Designing an antibody Fv against a CopG family regulator

How does an antibody grip a surface where greasy side chains sit among charged ones? Hydrophobic groups reward close packing, while a charge shielded from water generally needs a partner. This is the problem posed by a site of helices and loops on a CopG family transcriptional regulator from Nitrososphaerota.

Target sequence, possibly a single domain: MEKDSKIKTRTVSFRIPEDVLHEIEKVAKTKLISTNGLINQILTQYTSWDKYEDRITMFRVPGESLQHILLHLDEVRRGEAVDIIFNIIRDWTLVSKKKFDIFSCLDTLEVYCRMVGVSIEDRVSNGVRSFVIMHNLGQNASILISDLAHKIFWELTRKKIETELTKTTVIAKVTTDF

Starting Fv: VH: EVQLQESGPSLVKPSQTLSLTCSVTGDSLKGLMWSWIRKFPGNKLEYMGYIFYKDVEDYHPSLKSRISITRDTSKNQYYLQLNSVTTEDTATYYCARSFLDYWGQGTSVTVSS VL: DIVLTQSPATLSVTPGDSVSLSCRASQSVDNLLHWYQQKSHESPRLLIKYAFQLESGIPSRFSGSGSGTDFTLSINSVETEDFGMYFCQQAGELPFTFGGGTKLEIK

Computed backbone of the complex, before any changes:
């Protein structure tokens, strides 16, 4: 049975400085993807994420520097950071979407994760929804992300969630009846 | 400790512009929504609008044609401007932070000849 | 705009009584409802956030319940400093809207 699910595309042409194109080709080769594939990833990131960068106070920092800074957060300071991040996400969600609920908050979190270089994958299996969050910022980042996830679901849904942590991954599990 | 303080005239004539200042101490204006709310005689509260990072703002639809909210981060102040006021704009005006967790003390404004 | 209806408009009680104040929303606001107290000549003070979470520094005799469209603020054993106005506010979408208030007064 045949289904038409292909995304519509158009072919367009651009003039690109040769040195910029050579750099893009090198990066595509390193990532084991086509030059066209990389260009589409870049454009998709701009239209989905990077155009919002100037809507909140954001800085690009080396992940290793942030990982080192996070080593020095104790439980109290981590709780303060979680509160600040939650307040920023809430206000940004209201400004951009005019509505703040668990769904609009999770949408905003996906944008935020992309901006800071954190990936998030959403899965549903057997009545359990799992958010797999991958980063390279170390154990203290995983603890901070976990604390933020617990706060978001508690504040917005009264659900306690379960989290599983490694130095690079947070898996947050919640029932799908939210 | 976060404190907000409204200041401005207590009496404004009809058709003039109402201008109010909110001075904030104990927090920076950056990173959150900063709001204006008014309370009419009879205890009705109305959310007027907000200003956000990079001067993004929005307003209650009924006020959109005559309201402006601006800020000066160097003074840690934000401002309300309401044009073409009438006696129906007589109210106590409050500034408030974010999800309205901290409010100023309020300033009473009367619009009359 | 989401309309919030508070009832009763006035509630007269004796210190030591336990009371409940109602707020109904014209459409669901999930858990995104806050409660404020305003005493004479003061600014509103946040009591309860997200329907049931007690704000820091607020006495435990205050509690909140409900979700969706029907919300309740409860005061267990009213004290003399509790008399004043109580407002609900929906925080689920802009513009934020407020209820008309309930006046809690001494009987």
């Amino acid at each position: 049975m045949e289904k038409d699910s292909k995304i519509k595309t158009r072919t367009v042409s651009f003039r690109i400085p040769e040195d910029v194109l050579h750099e893009i080709e090198k990066v595509a080769k390193t990532k084991l993807i086509s030059t066209n594939g990389l260009i589409n990833q870049i454009l998709t990131q701009y239209t989905s994420w990077d155009k919002y960068e100037d809507r909140i106070t954001m800085f690009r920092v080396p992940g290793e520097s942030l990982q080192h800074i996070l080593l020095h957060l104790d439980e109290v300071r981590r709780g303060e950071a979680v509160d600040i991040i939650f307040n920023i996400i809430r206000d940004w969600t209201l400004v951009s979407k005019k509505k703040f609920d668990i769904f609009s908050c999770l949408d905003t979190l996906e944008v935020y994760c992309r901006m800071v270089g954190v990936s998030i994958e959403d899965r549903v299996s057997n009545g359990v929804r799992s958010f797999v969050i991958m980063h390279n910022l170390g154990q203290n980042a995983s603890i901070l992300i976990s604390d933020l996830a617990h706060k978001i679901f508690w504040e917005l849904t009264r659900k306690k969630i379960e989290t599983e942590l490694t130095k690079t991954t947070v898996i947050a599990k919640v029932t799908t009846d939210f | 400790e976060v404190q907000l303080q409204e200041s401005g005239p207590s009496l404004v004539k009809p058709s003039q512009t109402l201008s109010l200042t909110c001075s904030v101490t104990g927090d920076s204006l950056k990173g959150l929504m900063w709001s204006w709310i008014r309370k009419f005689p009879g205890n009705k509260l109305e959310y007027m609008g907000y200003i956000f990072y990079k001067d993004v703002e929005d307003y209650h639809p009924s006020l959109k044609s005559r309201i402006s909210i601006t800020r000066d981060t160097s003074k840690n102040q934000y401002y309300l401007q309401l044009n073409s006021v009438t006696t129906e704009d007589t109210a106590t005006y409050y500034c408030a932070r974010s999800f309205l967790d901290y409010w100023g003390q309020g300033t009473s404004v009367t619009v009359s000849s | 705009d989401i309309v919030l209806t508070q009832s009763p408009a006035t509630l007269s009680v004796t210190p030591g009584d336990s009371v409940s104040l109602s707020c109904r929303a014209s459409q669901s606001v999930d858990n995104l409802l806050h409660w404020y107290q305003q005493k004479s000549h003061e600014s509103p003070r946040l009591l309860i956030k997200y329907a049931f979470q007690l704000e820091s520094g607020i006495p435990s005799r205050f509690s909140g319940s409900g979700s969706g469209t029907d919300f309740t603020l409860s005061i267990n054993s009213v004290e003399t400093e509790d008399f004043g106005m109580y407002f609900c506010q929906q925080a689920g979408e802009l513009p934020f809207t407020f209820g008309g208030g309930t006046k809690l007064e001494i009987k």

Structures and outcomes here are computed, not measured, with each effect resting on a model's assessment of the predicted interface. Numbering is sequential along each chain. Binder residues are marked VH or VL, and all others belong to the target. Each trial is compared with the baseline, the best design so far.

What happens with glutamate in place of VL Leu32, tyrosine in place of VL Leu94 and proline in place of VL Phe96? VL Leu32 rests on Phe100. The other two touch the target's Leu94, and VL Leu94 also forms a backbone hydrogen bond with Lys98. The predicted loss is large, and the baseline stays. The model cannot place the Fv reliably. Charge beside Phe100 and disrupted packing around the target's Leu94 are plausible causes, but this trial cannot separate them.

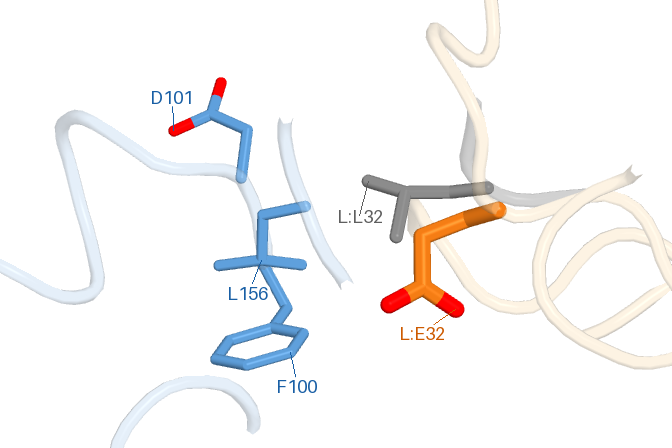
Glutamate in place of VL Leu32 near Phe100, Asp101 and Leu156, with the old side chain gray, the new one orange and target residues blue. The close-ups each come from a single predicted structure, whose polar contacts are dashed; the description keeps to bonds found in a majority of the models.

What does tyrosine in place of VL Asn31 do? The asparagine only grazes Leu156, Thr157 and Arg158. The substitution is predicted to be beneficial and enters the baseline. Tyrosine lies against Thr157 and Arg158, probably because its ring spans a gap the shorter amide leaves open. Aromatic rings are good general partners for arginine.

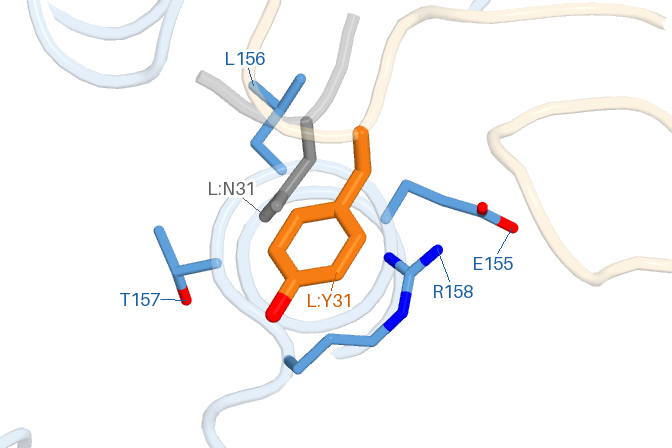
Tyrosine in place of VL Asn31, with Leu156, Thr157 and Arg158.

How does the design fare with tyrosine in place of VH Leu32, isoleucine in place of VL Tyr31 and tyrosine in place of VL Phe52? These positions touch, respectively, Asn87 and Ile88, Thr157 and Arg158, and Trp154 and Arg158. The set is predicted to be strongly deleterious and is dropped. No dependable arrangement of the complex emerges. Crowding at VH 32 or losing the ring at VL 31 could contribute.

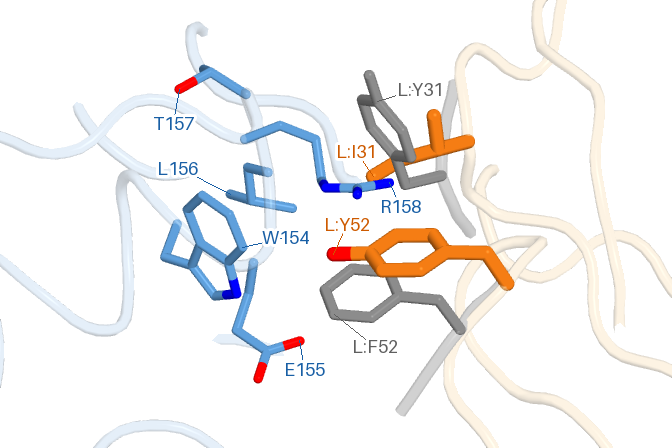
Isoleucine in place of VL Tyr31 and tyrosine in place of VL Phe52, with the target from Trp154 to Arg158.

What follows from phenylalanine in place of VH Leu32, arginine in place of VH Tyr50 and leucine in place of VH Phe52? The leucine meets Asn87 and Ile88, the tyrosine touches Val95 and hydrogen-bonds to Lys98, and the phenylalanine covers Asp91, Trp92 and Val95. A large predicted loss leaves the baseline unchanged. The binding geometry becomes uncertain. Arginine might repel Lys98, and both rings leave Val95, though no single cause is established.

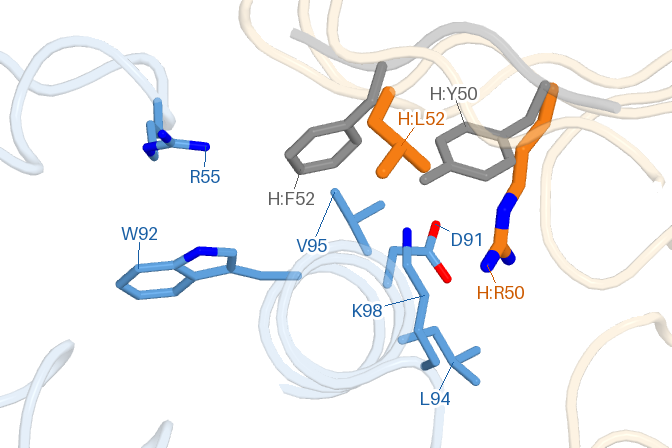
Arginine in place of VH Tyr50 and leucine in place of VH Phe52, laid onto the baseline's pose near Trp92, Val95 and Lys98.

What is the effect of phenylalanine in place of VH Lys54, which leans on Asp54? It is predicted to be neutral, so lysine stays. The new residue packs against Arg55 and Ile56, and a backbone hydrogen bond forms with Arg55. Apparently one set of contacts replaces another of similar worth.

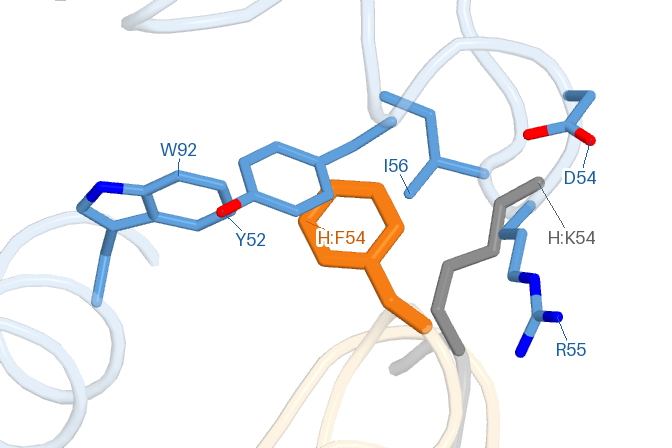
Phenylalanine in place of VH Lys54, with Asp54, Arg55 and Ile56.

What about phenylalanine in place of VH Leu32, histidine in place of VH Tyr50 and glycine in place of VH Phe52? The original residues contact Asn87 and Ile88, Val95 and Lys98, and Asp91, Trp92 and Val95, respectively. The predicted loss is severe, and nothing is kept. The Fv has no reliable placement. Arginine is absent this time, which points toward lost packing on Val95 or the bulkier VH 32, without deciding between them.

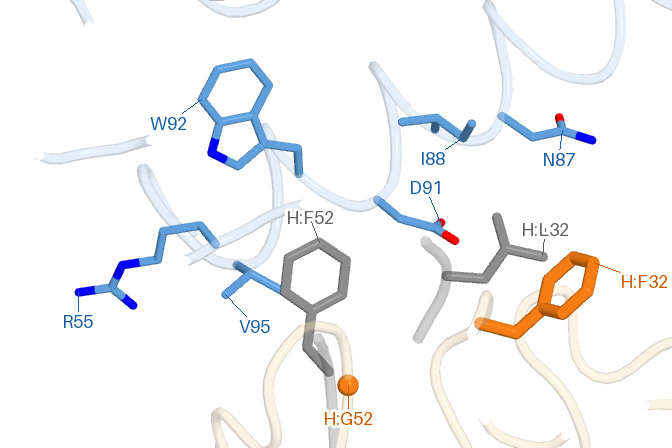
Glycine in place of VH Phe52 and phenylalanine in place of VH Leu32, with Asn87, Ile88, Trp92 and Val95.

What does serine in place of VL Phe96 do? The ring sits against the target's Leu94. This lone substitution is predicted to be strongly deleterious, and phenylalanine remains. Serine makes no lasting target contact. VH Met33 also loses touch with the target's Leu94, and VH Phe99 trades Arg90 for that leucine. The ring therefore seems to organize its neighbours as well as cover a hydrophobic side chain.

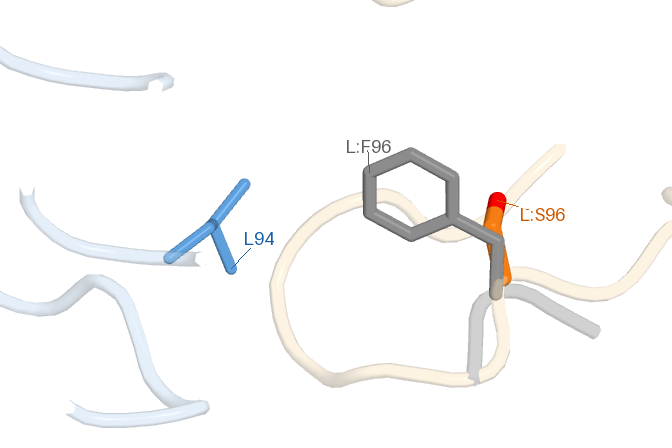
Serine in place of VL Phe96, with the target's Leu94.

What comes of alanine in place of VH Gly31, isoleucine in place of VH Leu32 and valine in place of VL Tyr31? The glycine brushes Thr57 and Ile88, the leucine touches Asn87 and Ile88, and the tyrosine lies on Thr157 and Arg158. The result is a predicted loss, so the baseline holds. Alanine reaches Ile56, isoleucine shifts to Asp91, and valine meets Leu156 and Arg158. These contacts may not repay the packing surrendered at Asn87, Ile88 and Thr157.

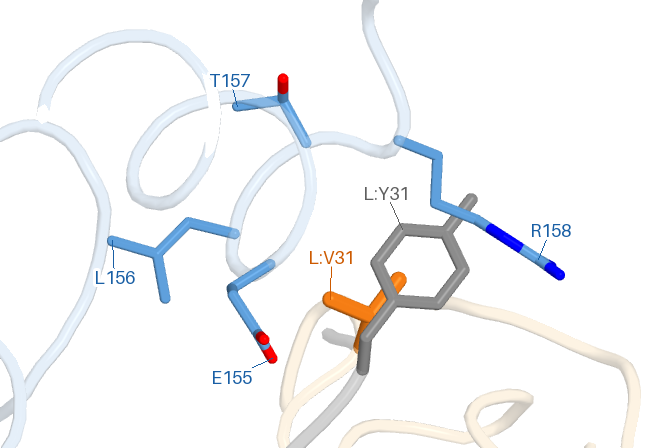
Valine in place of VL Tyr31, with Leu156, Thr157 and Arg158.

How do arginine in place of VH Tyr50, phenylalanine in place of VH Lys54 and aspartate in place of VL Tyr31 behave together? The old residues engage, in order, Val95 and Lys98, Asp54, and Thr157 and Arg158. The combination brings a large predicted loss and is discarded. The model gives no trustworthy complex. Since VH Phe54 is neutral alone, suspicion falls on replacing one or both tyrosines with charged residues.

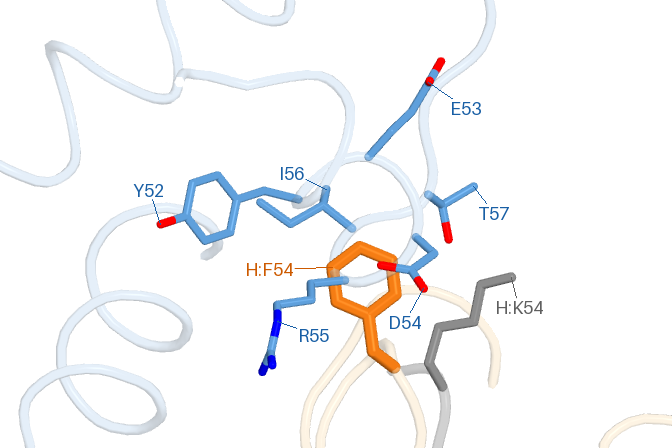
Phenylalanine in place of VH Lys54, laid onto the baseline's pose near Asp54, Arg55 and Ile56.

What results from leucine in place of VH Gly31, valine in place of VL Leu32 and tyrosine in place of VL Gly92? VH Gly31 skims Thr57 and Ile88, VL Leu32 touches Phe100 and Leu156, and VL Gly92 shares a backbone hydrogen bond with Phe100. A predicted gain carries all three into the baseline. Leucine packs against Ile88, while valine keeps Phe100 but leaves Leu156. Tyrosine preserves the backbone bond, lies along Lys99, Phe100 and Asp101, and hydrogen-bonds to Lys99. VH Tyr53 also gains a hydrogen bond to the Ile56 backbone. Filling space beside the former glycines probably helps, though the credit cannot be divided.

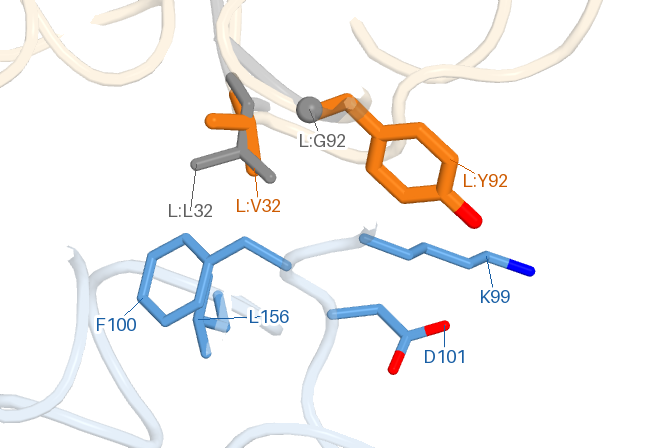
Tyrosine in place of VL Gly92 and valine in place of VL Leu32, with Lys99, Phe100, Asp101 and Leu156.

What happens with alanine in place of VH Lys30, which has no persistent target contact? The substitution is predicted to be neutral and is not kept. Alanine likewise stays clear of the target, although VH Lys54 picks up Arg55. The position probably lies outside the interface.

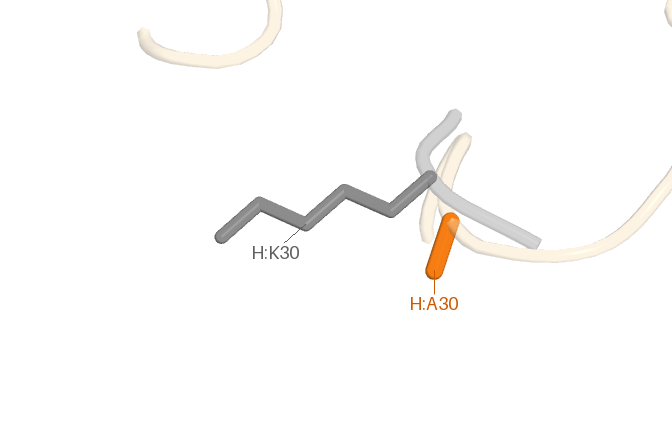
Alanine in place of VH Lys30, with no target residue near enough to draw.

What about isoleucine in place of VH Met33, valine in place of VH Phe99 and aspartate in place of VL Phe52? The methionine packs against the target's Asp91, Leu94 and Val95, with a backbone hydrogen bond to Asp91. VH Phe99 touches Arg90, and VL Phe52 touches Arg158. The set is predicted to be beneficial and becomes the baseline. Isoleucine and valine retain their predecessors' contacts, while aspartate forms a salt bridge with Arg158. That charge pairing is an appealing explanation, but the branched VH residues may also fit better.

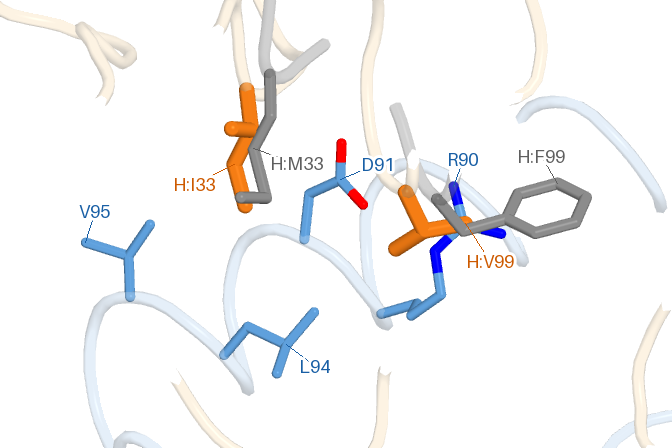
Isoleucine in place of VH Met33 and valine in place of VH Phe99, with the target's Arg90, Asp91, Leu94 and Val95.

On this baseline, what does phenylalanine in place of VH Lys54 do? The lysine still rests on Asp54. The prediction is neutral, and lysine stays. The ring meets the target's Tyr52 and Ile56, while Arg55 gains a backbone hydrogen bond from VH Tyr53 and a salt bridge with VH Asp55. The added contacts do not explain the unchanged result.

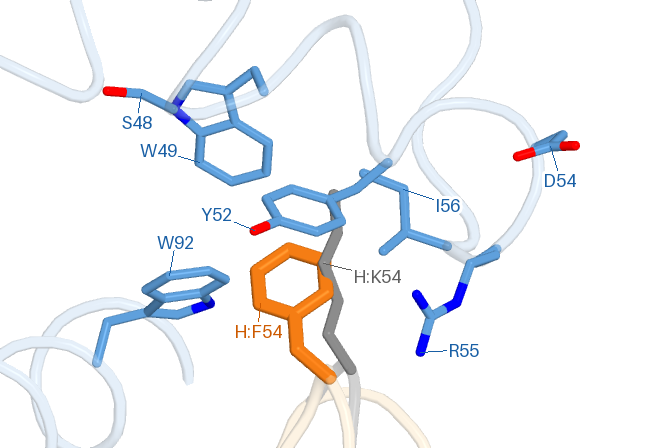
Phenylalanine in place of VH Lys54, with the target's Tyr52, Asp54, Arg55 and Ile56.

What is the effect of glutamate in place of VL Asp52, the salt-bridge partner of Arg158? It is predicted to be neutral, so aspartate remains. Glutamate keeps the bridge and adds packing against Arg158, whose flexible side chain can presumably accommodate either length.

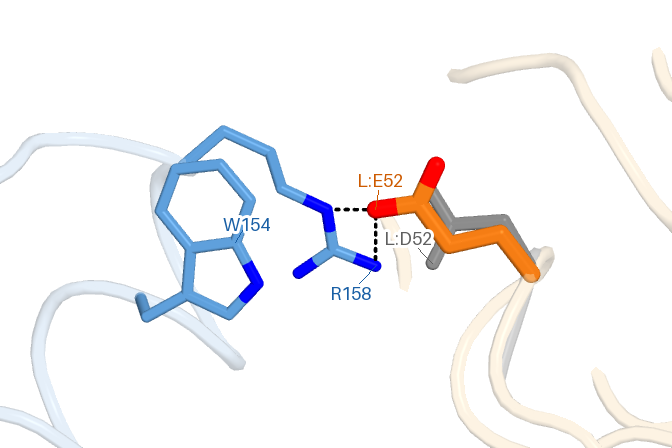
Glutamate in place of VL Asp52, with Trp154 and Arg158.

The best design overall carries VH Leu31, Ile33 and Val99 with VL Tyr31, Val32, Asp52 and Tyr92. It represents a large predicted gain over the start, and its interface is modelled with confidence.

Final Fv: VH: EVQLQESGPSLVKPSQTLSLTCSVTGDSLKLLIWSWIRKFPGNKLEYMGYIFYKDVEDYHPSLKSRISITRDTSKNQYYLQLNSVTTEDTATYYCARSVLDYWGQGTSVTVSS VL: DIVLTQSPATLSVTPGDSVSLSCRASQSVDYVLHWYQQKSHESPRLLIKYADQLESGIPSRFSGSGSGTDFTLSINSVETEDFGMYFCQQAYELPFTFGGGTKLEIK

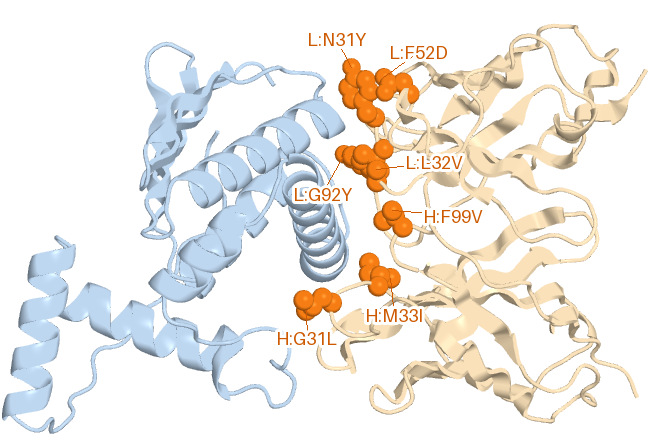
The final complex, with the target pale blue, the binder pale orange and side chains that differ from the start as orange spheres.

The predictions favor a hydrophobic centre over the target's Leu94 and Val95, supplied by VH Ile33, Tyr50 and Phe52 and VL Leu94 and Phe96. Polar contacts surround it: VH Ser98 with Arg90 and Asp91, VH Tyr50 and Asp58 with Lys98, and backbone bonds from VH 33, VL 92 and VL 94.

At the edges, they favor tyrosine at VL 31 and either acidic residue at VL 52 beside Arg158, leucine at VH 31 and 32 against Ile88, and VL Val32 and Tyr92 around Phe100. VH 30 and 54 appear tolerant of the substitutions tried.

Individual evidence is clearest for having tyrosine at VL 31 and avoiding serine at VL 96. More tentatively, because these substitutions come only in groups, the predictions disfavor aromatic residues at VH 32, replacement of VH Tyr50 or Phe52, and a negative charge at VL 32 beside Phe100.